# A nanobody against a bacterial thioesterase domain, mutation by mutation

Our target is a bacterial protein containing a putative thioesterase domain: MSTESQELEFLSWLQQKIPLLQHMGIQSLAFDRQKLSLRAALAENINDKGTGFGGSMSALGTLSGWALVTLALRQQLGDYDVVIRDSQMHYLAPATADLRCVVEMPAARQWQGFADRLKQKGRARIALQVQVYSAQVLVFSMDANYTALQKTI

Our starting binder is this nanobody: QVQLQESGGGLVQPGGSLRLSCTASESLSSLTSMGWYRQISGKERELVARIYLLLNMIDYSDSVKGRFTITRDNTKNTVYLQMNSLKRGDTAVYYCNARVLESFRVKDIWGQGTQVTVSS

Co-folded model of the target and the binder:
Amino acid sequence: MSTESQELEFLSWLQQKIPLLQHMGIQSLAFDRQKLSLRAALAENINDKGTGFGGSMSALGTLSGWALVTLALRQQLGDYDVVIRDSQMHYLAPATADLRCVVEMPAARQWQGFADRLKQKGRARIALQVQVYSAQVLVFSMDANYTALQKTI
Amino acid sequence: QVQLQESGGGLVQPGGSLRLSCTASESLSSLTSMGWYRQISGKERELVARIYLLLNMIDYSDSVKGRFTITRDNTKNTVYLQMNSLKRGDTAVYYCNARVLESFRVKDIWGQGTQVTVSS
């Protein structure tokens, strides 16, 4: 099964599980072990001025960070519950074109420490930065802390 | 789909040793983890040892810690379970397990099982 087919299946599943996402114009989600990218149409995410809605960028950013942690953990350790703990948003410029969310993996040392704590204690926190681009302009960024929790079964 | 080939079981005296092998039909880099479970007659299948291949982390059950060692050979796509100081209570069917992602969901893949019998 190709990587593209797996990403499409995951996105389809995700939109069924989180109904709001069906209304947010999500076009693609890609994960290559180092970076998660999520693309969404501007048209479904406009404010009263016709540019990118800050609430949408906040929601898409939160989803993108969640997806990176979830997919990286599934690839390396298994299924965990992942929730956002806190975040700080920075609205940097108007978004006038489709939105591209980018989240890079944390540094390997920090990620290993997070994974070690998660295995040993059943919970751990990890900090991420999410960036949203519109027509190659950085329009929004988010500093976010996620908690991962061991599932019971 | 990944397939697992197990070997190495058998009959051994208490205090003896055995080495189990499990070979995957694909590179270990395409798996999340591999490990061994056992089913003691009349009981549920239980974890024995697991290696998380990308992070190089290892779990052992308390009952085997210090006696069993899980290792891997990436060139042979094989994981080994060295079982030392075997006890009668280690008698079980041992199953190799691999975990993979399918559409980013974790899927368990099981070997056919191999009998280990500790008896004098």
């Amino acid at each position: 099964m190709s990587t593209e087919s797996q990403e499409l299946e995951f996105l389809s599943w995700l939109q069924q599980k989180i109904p709001l996402l069906q209304h947010m114009g999500i076009q693609s989600l890609a994960f290559d072990r180092q970076k998660l990218s999520l693309r969404a149409a501007l048209a479904e995410n406009i404010n009263d001025k016709g540019t990118g809605f800050g609430g949408s960028m906040s929601a898409l950013g939160t989803l993108s960070g969640w997806a990176l942690v979830t997919l990286a953990l599934r690839q390396q350790l298994g299924d965990y519950d992942v929730v956002i703990r806190d975040s700080q948003m920075h609205y940097l410029a108007p978004a006038t074109a489709d939105l591209r969310c980018v989240v890079e993996m944390p540094a390997a040392r920090q990620w290993q420490g997070f994974a070690d704590r998660l295995k040993q204690k059943g919970r751990a926190r990890i900090a991420l930065q999410v960036q949203v681009y519109s027509a190659q302009v950085l329009v929004f960024s988010m500093d976010a802390n996620y908690t991962a929790l061991q599932k019971t079964i | 789909q990944v397939q697992l080939q197990e070997s190495g079981g058998g009959l051994v005296q208490p205090g003896g040793s055995l080495r189990l092998s499990c070979t995957a039909s694909e590179s270990l880099s395409s798996l999340t983890s591999m490990g061994w479970y056992r089913q003691i007659s009349g009981k549920e299948r239980e974890l024995v040892a697991r290696i998380y291949l990308l992070l190089n982390m290892i779990d052992y059950s308390d009952s085997v810690k210090g006696r069993f060692t899980i290792t891997r050979d990436n060139t042979k796509n094989t994981v080994y379970l060295q079982m030392n100081s075997l006890k009668r209570g280690d008698t079980a069917v041992y199953y190799c397990n691999a975990r993979v992602l399918e559409s980013f969901r974790v899927k368990d893949i099981w070997g056919q099982g191999t009998q280990v019998t500790v008896s004098s």

Both chains are numbered sequentially, not by an antibody scheme. All structures are computed, and each mutation's effect is inferred from a prediction rather than measured.

The site is mostly helical. The binder's CDR2 loop lies against target Q75, Q76, L77, A115 and K119, while CDR1 touches Q75. CDR3 reaches from the target's R74 region across to its N-terminal helix, around F10. Each variant is built on the best design so far and compared with it.

## Y52→L

We begin in CDR2 with Y52→L, and computed binding goes down sharply. The tyrosine rests against target L77 and K119 and hydrogen-bonds to that lysine. With leucine, the binder has no reliable placement, suggesting that hydrophobicity alone cannot replace the ring.

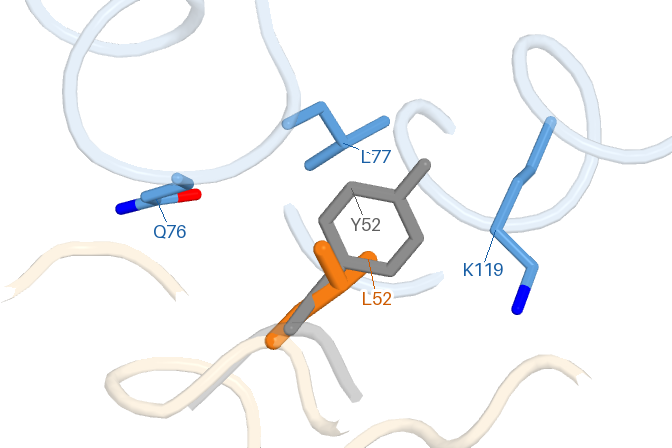
Y52→L, with the old side chain gray, the new one orange, and target Q76, L77 and K119 blue. Each close-up shows one of several predicted models, with close polar atoms joined by dashes; a bond that most other predictions lack is treated as absent in the text.

## L55→F and M57→I

Pairing L55→F with M57→I in CDR2 is predicted to be highly deleterious. Both original residues touch target L77, with L55 also meeting Q76, and M57 meeting A115 and K119. The replacements remain hydrophobic, so shape may be the problem, but there is no trustworthy complex to inspect.

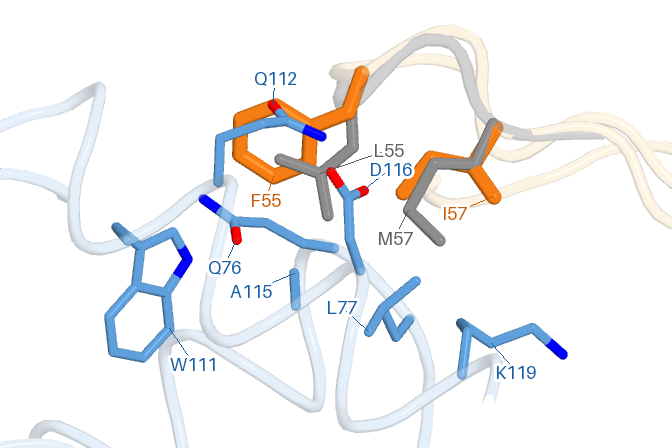
L55→F and M57→I, overlaid on the earlier pose, near target Q76, L77, A115 and K119.

## M57→E

With M57→E, predicted binding is much weaker, and the docking becomes uncertain. You might expect glutamate to suit target K119. However, it puts a charge where methionine covers the target's nonpolar L77 and A115, and nearby D116 may repel it.

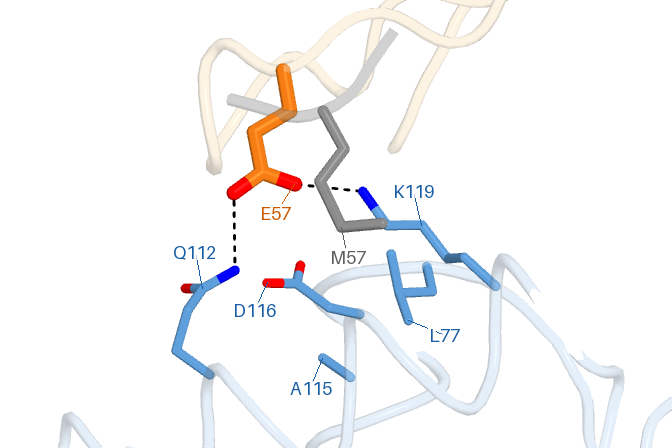
M57→E beside target L77, A115, D116 and K119.

## M57→D and F104→L

Combine M57→D with F104→L in CDR3, and computed binding goes down. Aspartate forms a salt bridge with target K119, but sits near the negative D116 and gives up methionine's packing. Leucine keeps phenylalanine's contacts with target E7, F10, L71 and R74, losing Q6. Binder Y52 and L54 lose contacts too. Either mutation could be responsible.

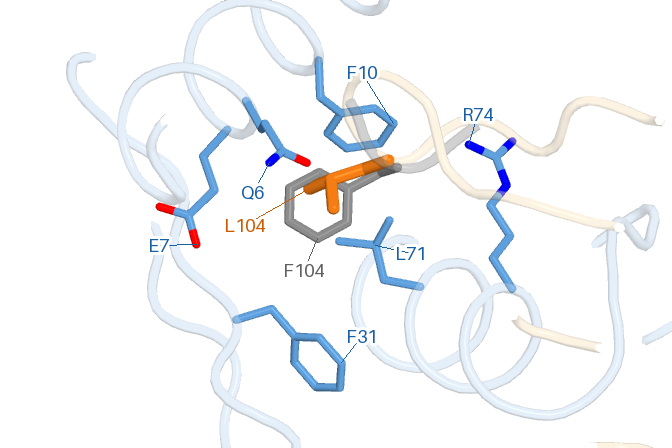
F104→L among target Q6, E7, F10, L71 and R74.

## L55→H

L55→H is predicted to be severely damaging. Leucine lies against target Q76 and L77, whereas the histidine variant finds no dependable binding position. A polar ring probably makes a poor substitute for a compact aliphatic group here.

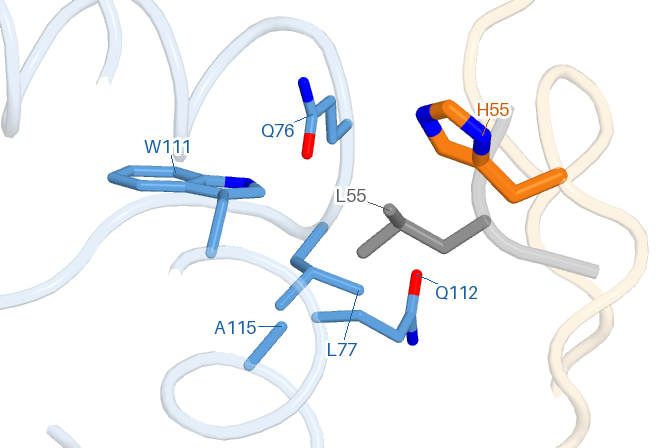
L55→H near target Q76, L77 and A115.

## Y52→M and F104→E

Together, Y52→M and F104→E make predicted binding far weaker, leaving no credible complex. Two aromatic rings disappear, one from target L77 and K119, the other from F10 and L71. Glutamate seems ill suited to that second hydrophobic patch, beside target E7, though we cannot separate the two effects.

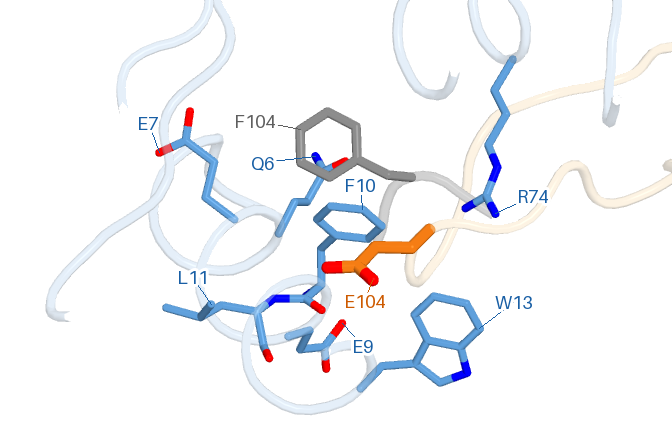
F104→E, overlaid on the earlier pose, near target E7, E9 and F10.

## S103→K

For S103→K in CDR3, computed binding falls steeply. Serine touches and hydrogen-bonds to target E9. Lysine could in principle pair with that glutamate, yet the binder's placement becomes unreliable. Perhaps the loop cannot accommodate such a long side chain.

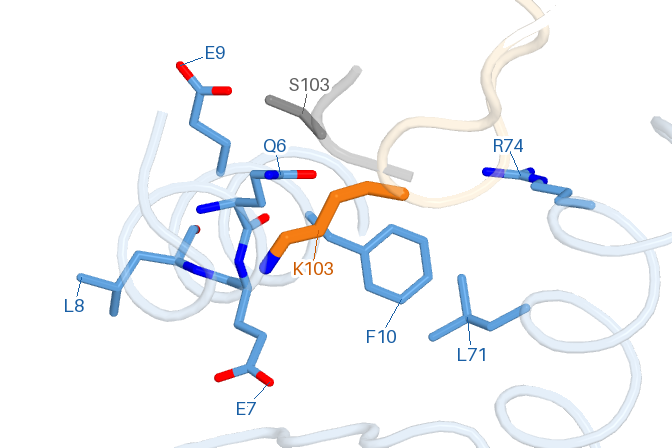
S103→K, overlaid on the earlier pose, near target Q6, E7 and E9.

## M57→F

M57→F is predicted to be neutral. Phenylalanine preserves the packing against target L77, A115 and K119 and adds D116, while binder T32 gains hydrogen bonds to the target backbone. A large nonpolar side chain appears acceptable, but the extra contacts bring no clear gain, so methionine stays.

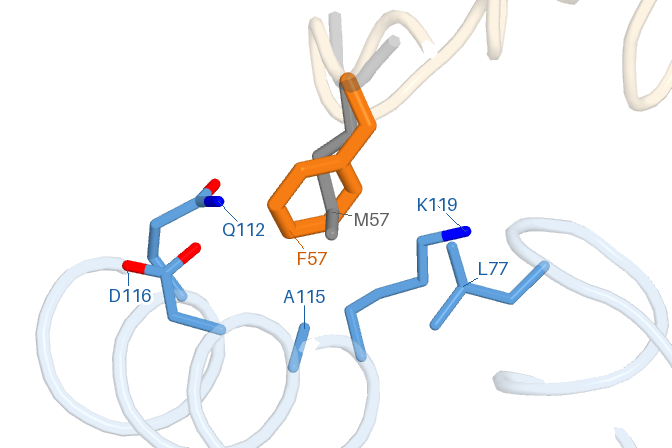
M57→F beside target L77, A115, D116 and K119.

## Y52→R

Y52→R leaves predicted binding much weaker, with no well-defined complex. Arginine can donate hydrogen bonds, as tyrosine does. But it removes the ring from target L77 and would bring a positive charge toward K119, both plausible costs.

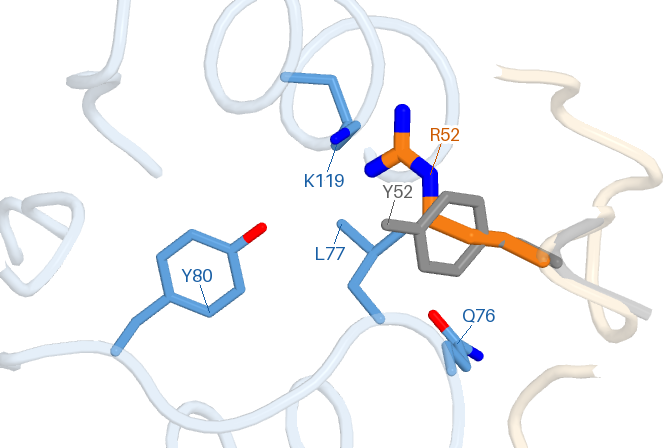
Y52→R, overlaid on the earlier pose, near target L77, Y80 and K119.

## L55→S

L55→S is predicted to be strongly deleterious. We cannot trust the resulting structure, but small, polar serine presumably fails to cover target Q76 and L77 as leucine does.

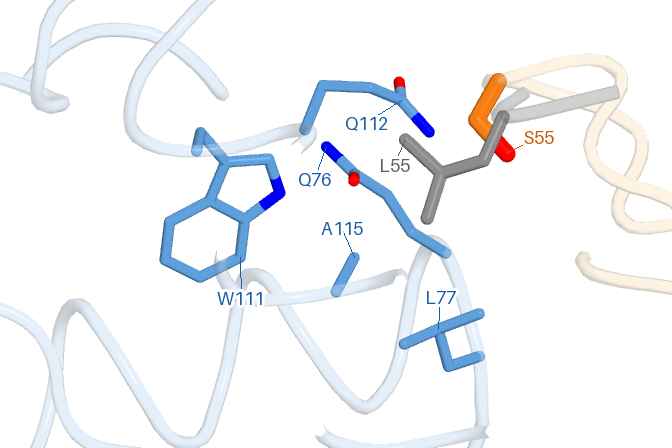
L55→S near target Q76, L77 and A115.

## M57→T and L101→E

With M57→T and the CDR3 mutation L101→E, computed binding goes far down, and the binder's position is unresolved. Threonine may be too short to span target L77, A115 and K119. Glutamate replaces a nonpolar contact with target R74 and Q75. Either could matter, and the starting design remains the best so far.

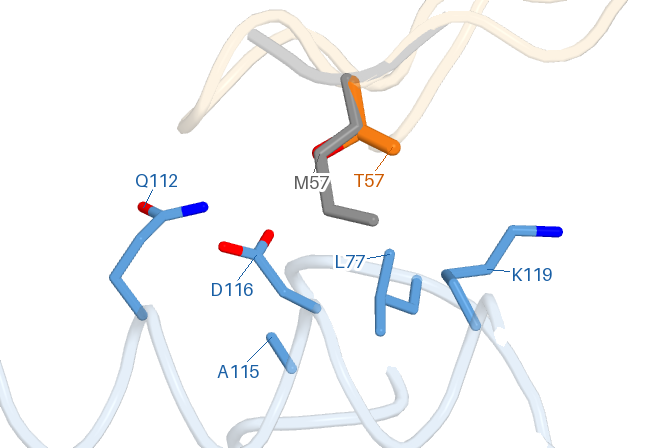
M57→T, overlaid on the earlier pose, near target L77, A115 and K119.

## V106→T

V106→T in CDR3 is predicted to be beneficial. Valine rests on target R74 and G78, while threonine only grazes R74, so the local contacts don't explain the gain. Elsewhere, binder M57 leaves target L77, while binder T32 gains packing against Q76 and L77 and a hydrogen bond to the Q75 backbone. The binder may settle differently. We carry this mutation forward.

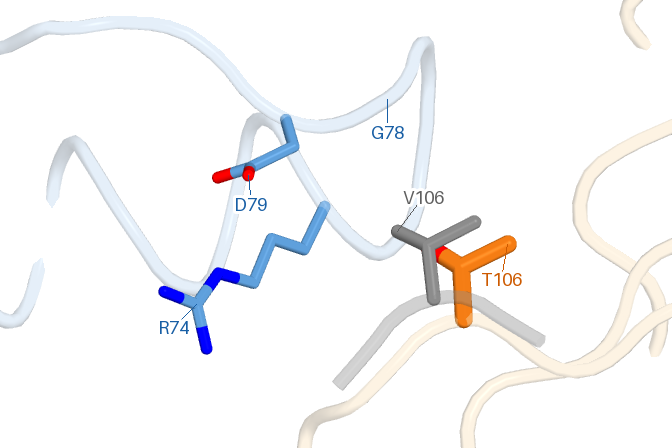
V106→T beside target R74, G78 and D79.

## L101→F

Add L101→F, and predicted binding is stronger. The ring keeps leucine's contacts with target R74 and Q75 and extends to F31 and L71. Reaching that hydrophobic surface probably outweighs two losses: the hydrogen bond from binder S103 to target E9, and binder F104's contact with Q6. This mutation also stays.

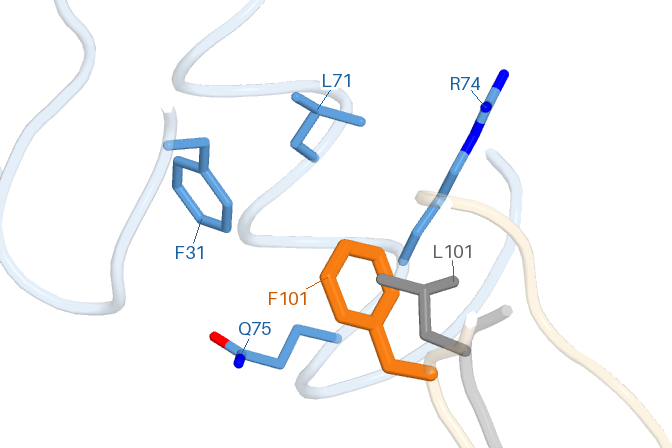
L101→F among target F31, L71, R74 and Q75.

## L55→F

L55→F, this time alone, is predicted to be very damaging. In the best design so far, leucine touches target Q76, L77 and A115 and makes a backbone hydrogen bond with Q112. Phenylalanine adds packing against W111 and Q112, but that bond disappears and binder L54 leaves target Q75. The added bulk may displace the loop.

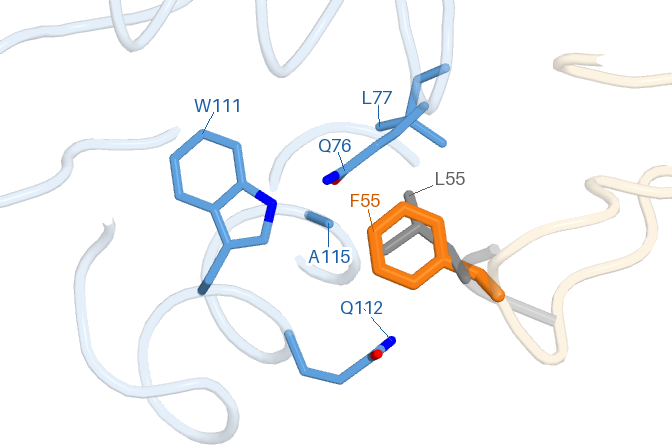
L55→F among target Q76, L77, W111, Q112 and A115.

## R105→L

R105→L in CDR3 is predicted to be tolerated, with essentially no change. Arginine touches target W13 in the starting design but by now has no consistent partner, and leucine merely brushes R74. Neither seems to contribute much, and the mutation is not kept.

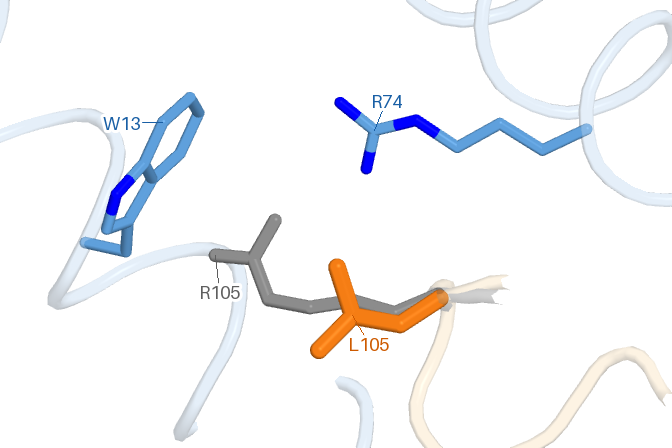
R105→L with target W13 and R74.

## Y52→F and R105→F

When Y52→F joins R105→F, computed binding goes up. Binder F52 keeps a ring against target L77 but loses tyrosine's packing and hydrogen bond with K119. Unlike the unengaged arginine, F105 lies against target Q6, E9 and F10, with a backbone hydrogen bond to Q6.

Binder F101 and E102 gain hydrogen bonds to target R33 and Q6, respectively, although binder R50 now approaches the like-charged K119. Better coverage of the N-terminal helix is a plausible explanation, but neither mutation is tested alone. Both go forward.

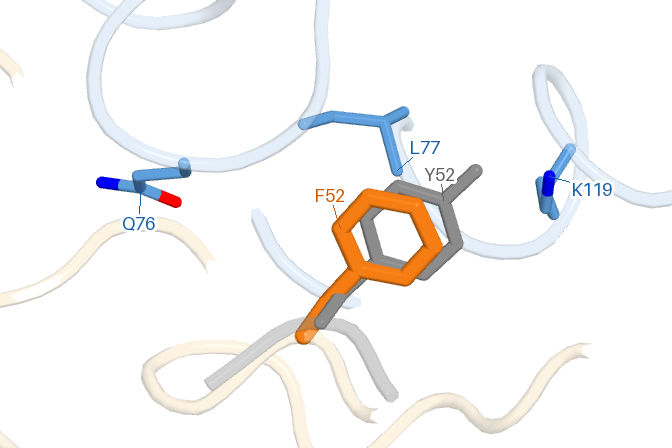
Y52→F beside target Q76, L77 and K119.

## T32→S

With T32→S in CDR1, predicted binding is far weaker. Serine retains the hydrogen bond to the target's Q75 backbone but loses the packing against Q75, Q76 and L77. Binder L54 and F101 also lose contact with target Q75 and F31, respectively. Threonine's methyl group apparently helps seat the interface, and it stays.

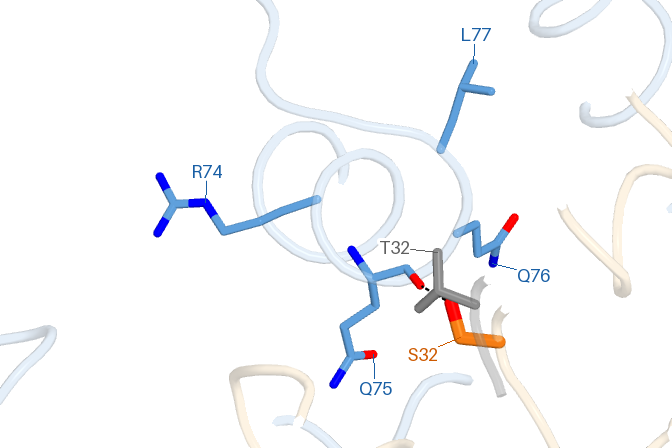
T32→S beside target R74, Q75, Q76 and L77.

## What this target wants

The best design overall carries Y52→F, L101→F, R105→F and V106→T: QVQLQESGGGLVQPGGSLRLSCTASESLSSLTSMGWYRQISGKERELVARIFLLLNMIDYSDSVKGRFTITRDNTKNTVYLQMNSLKRGDTAVYYCNARVFESFFTKDIWGQGTQVTVSS

Its predicted binding is far stronger than the starting design's, and its interface is modelled with confidence.

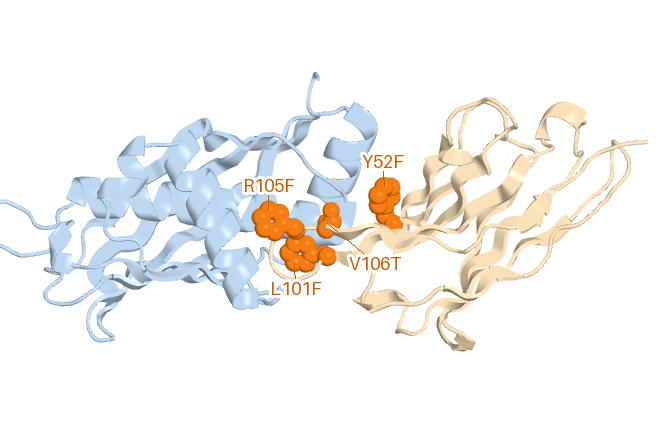
The final complex, with the target pale blue, the binder pale orange, and the mutated side chains as orange spheres.

So what should you take away? In CDR3, the predictions favor phenylalanines at 101, 104 and 105, together covering target F10, L29, F31 and L71, though only F101's benefit is isolated. They prefer serine to lysine at 103, and threonine to valine at 106.

Around target Q75 to L77, they favor a close fit: threonine at binder position 32, an aromatic ring at 52 and leucine at 55. Beside target A115 and K119, position 57 accepts methionine or phenylalanine, and binder D59 supplies a salt bridge whose importance is untested.

The predictions argue against acidic residues at 57, against rings or serine at 55, and against losing the ring at 52 or the methyl at 32. Glutamate at 101 or 104 also looks unfavorable, although that evidence comes only from paired mutations.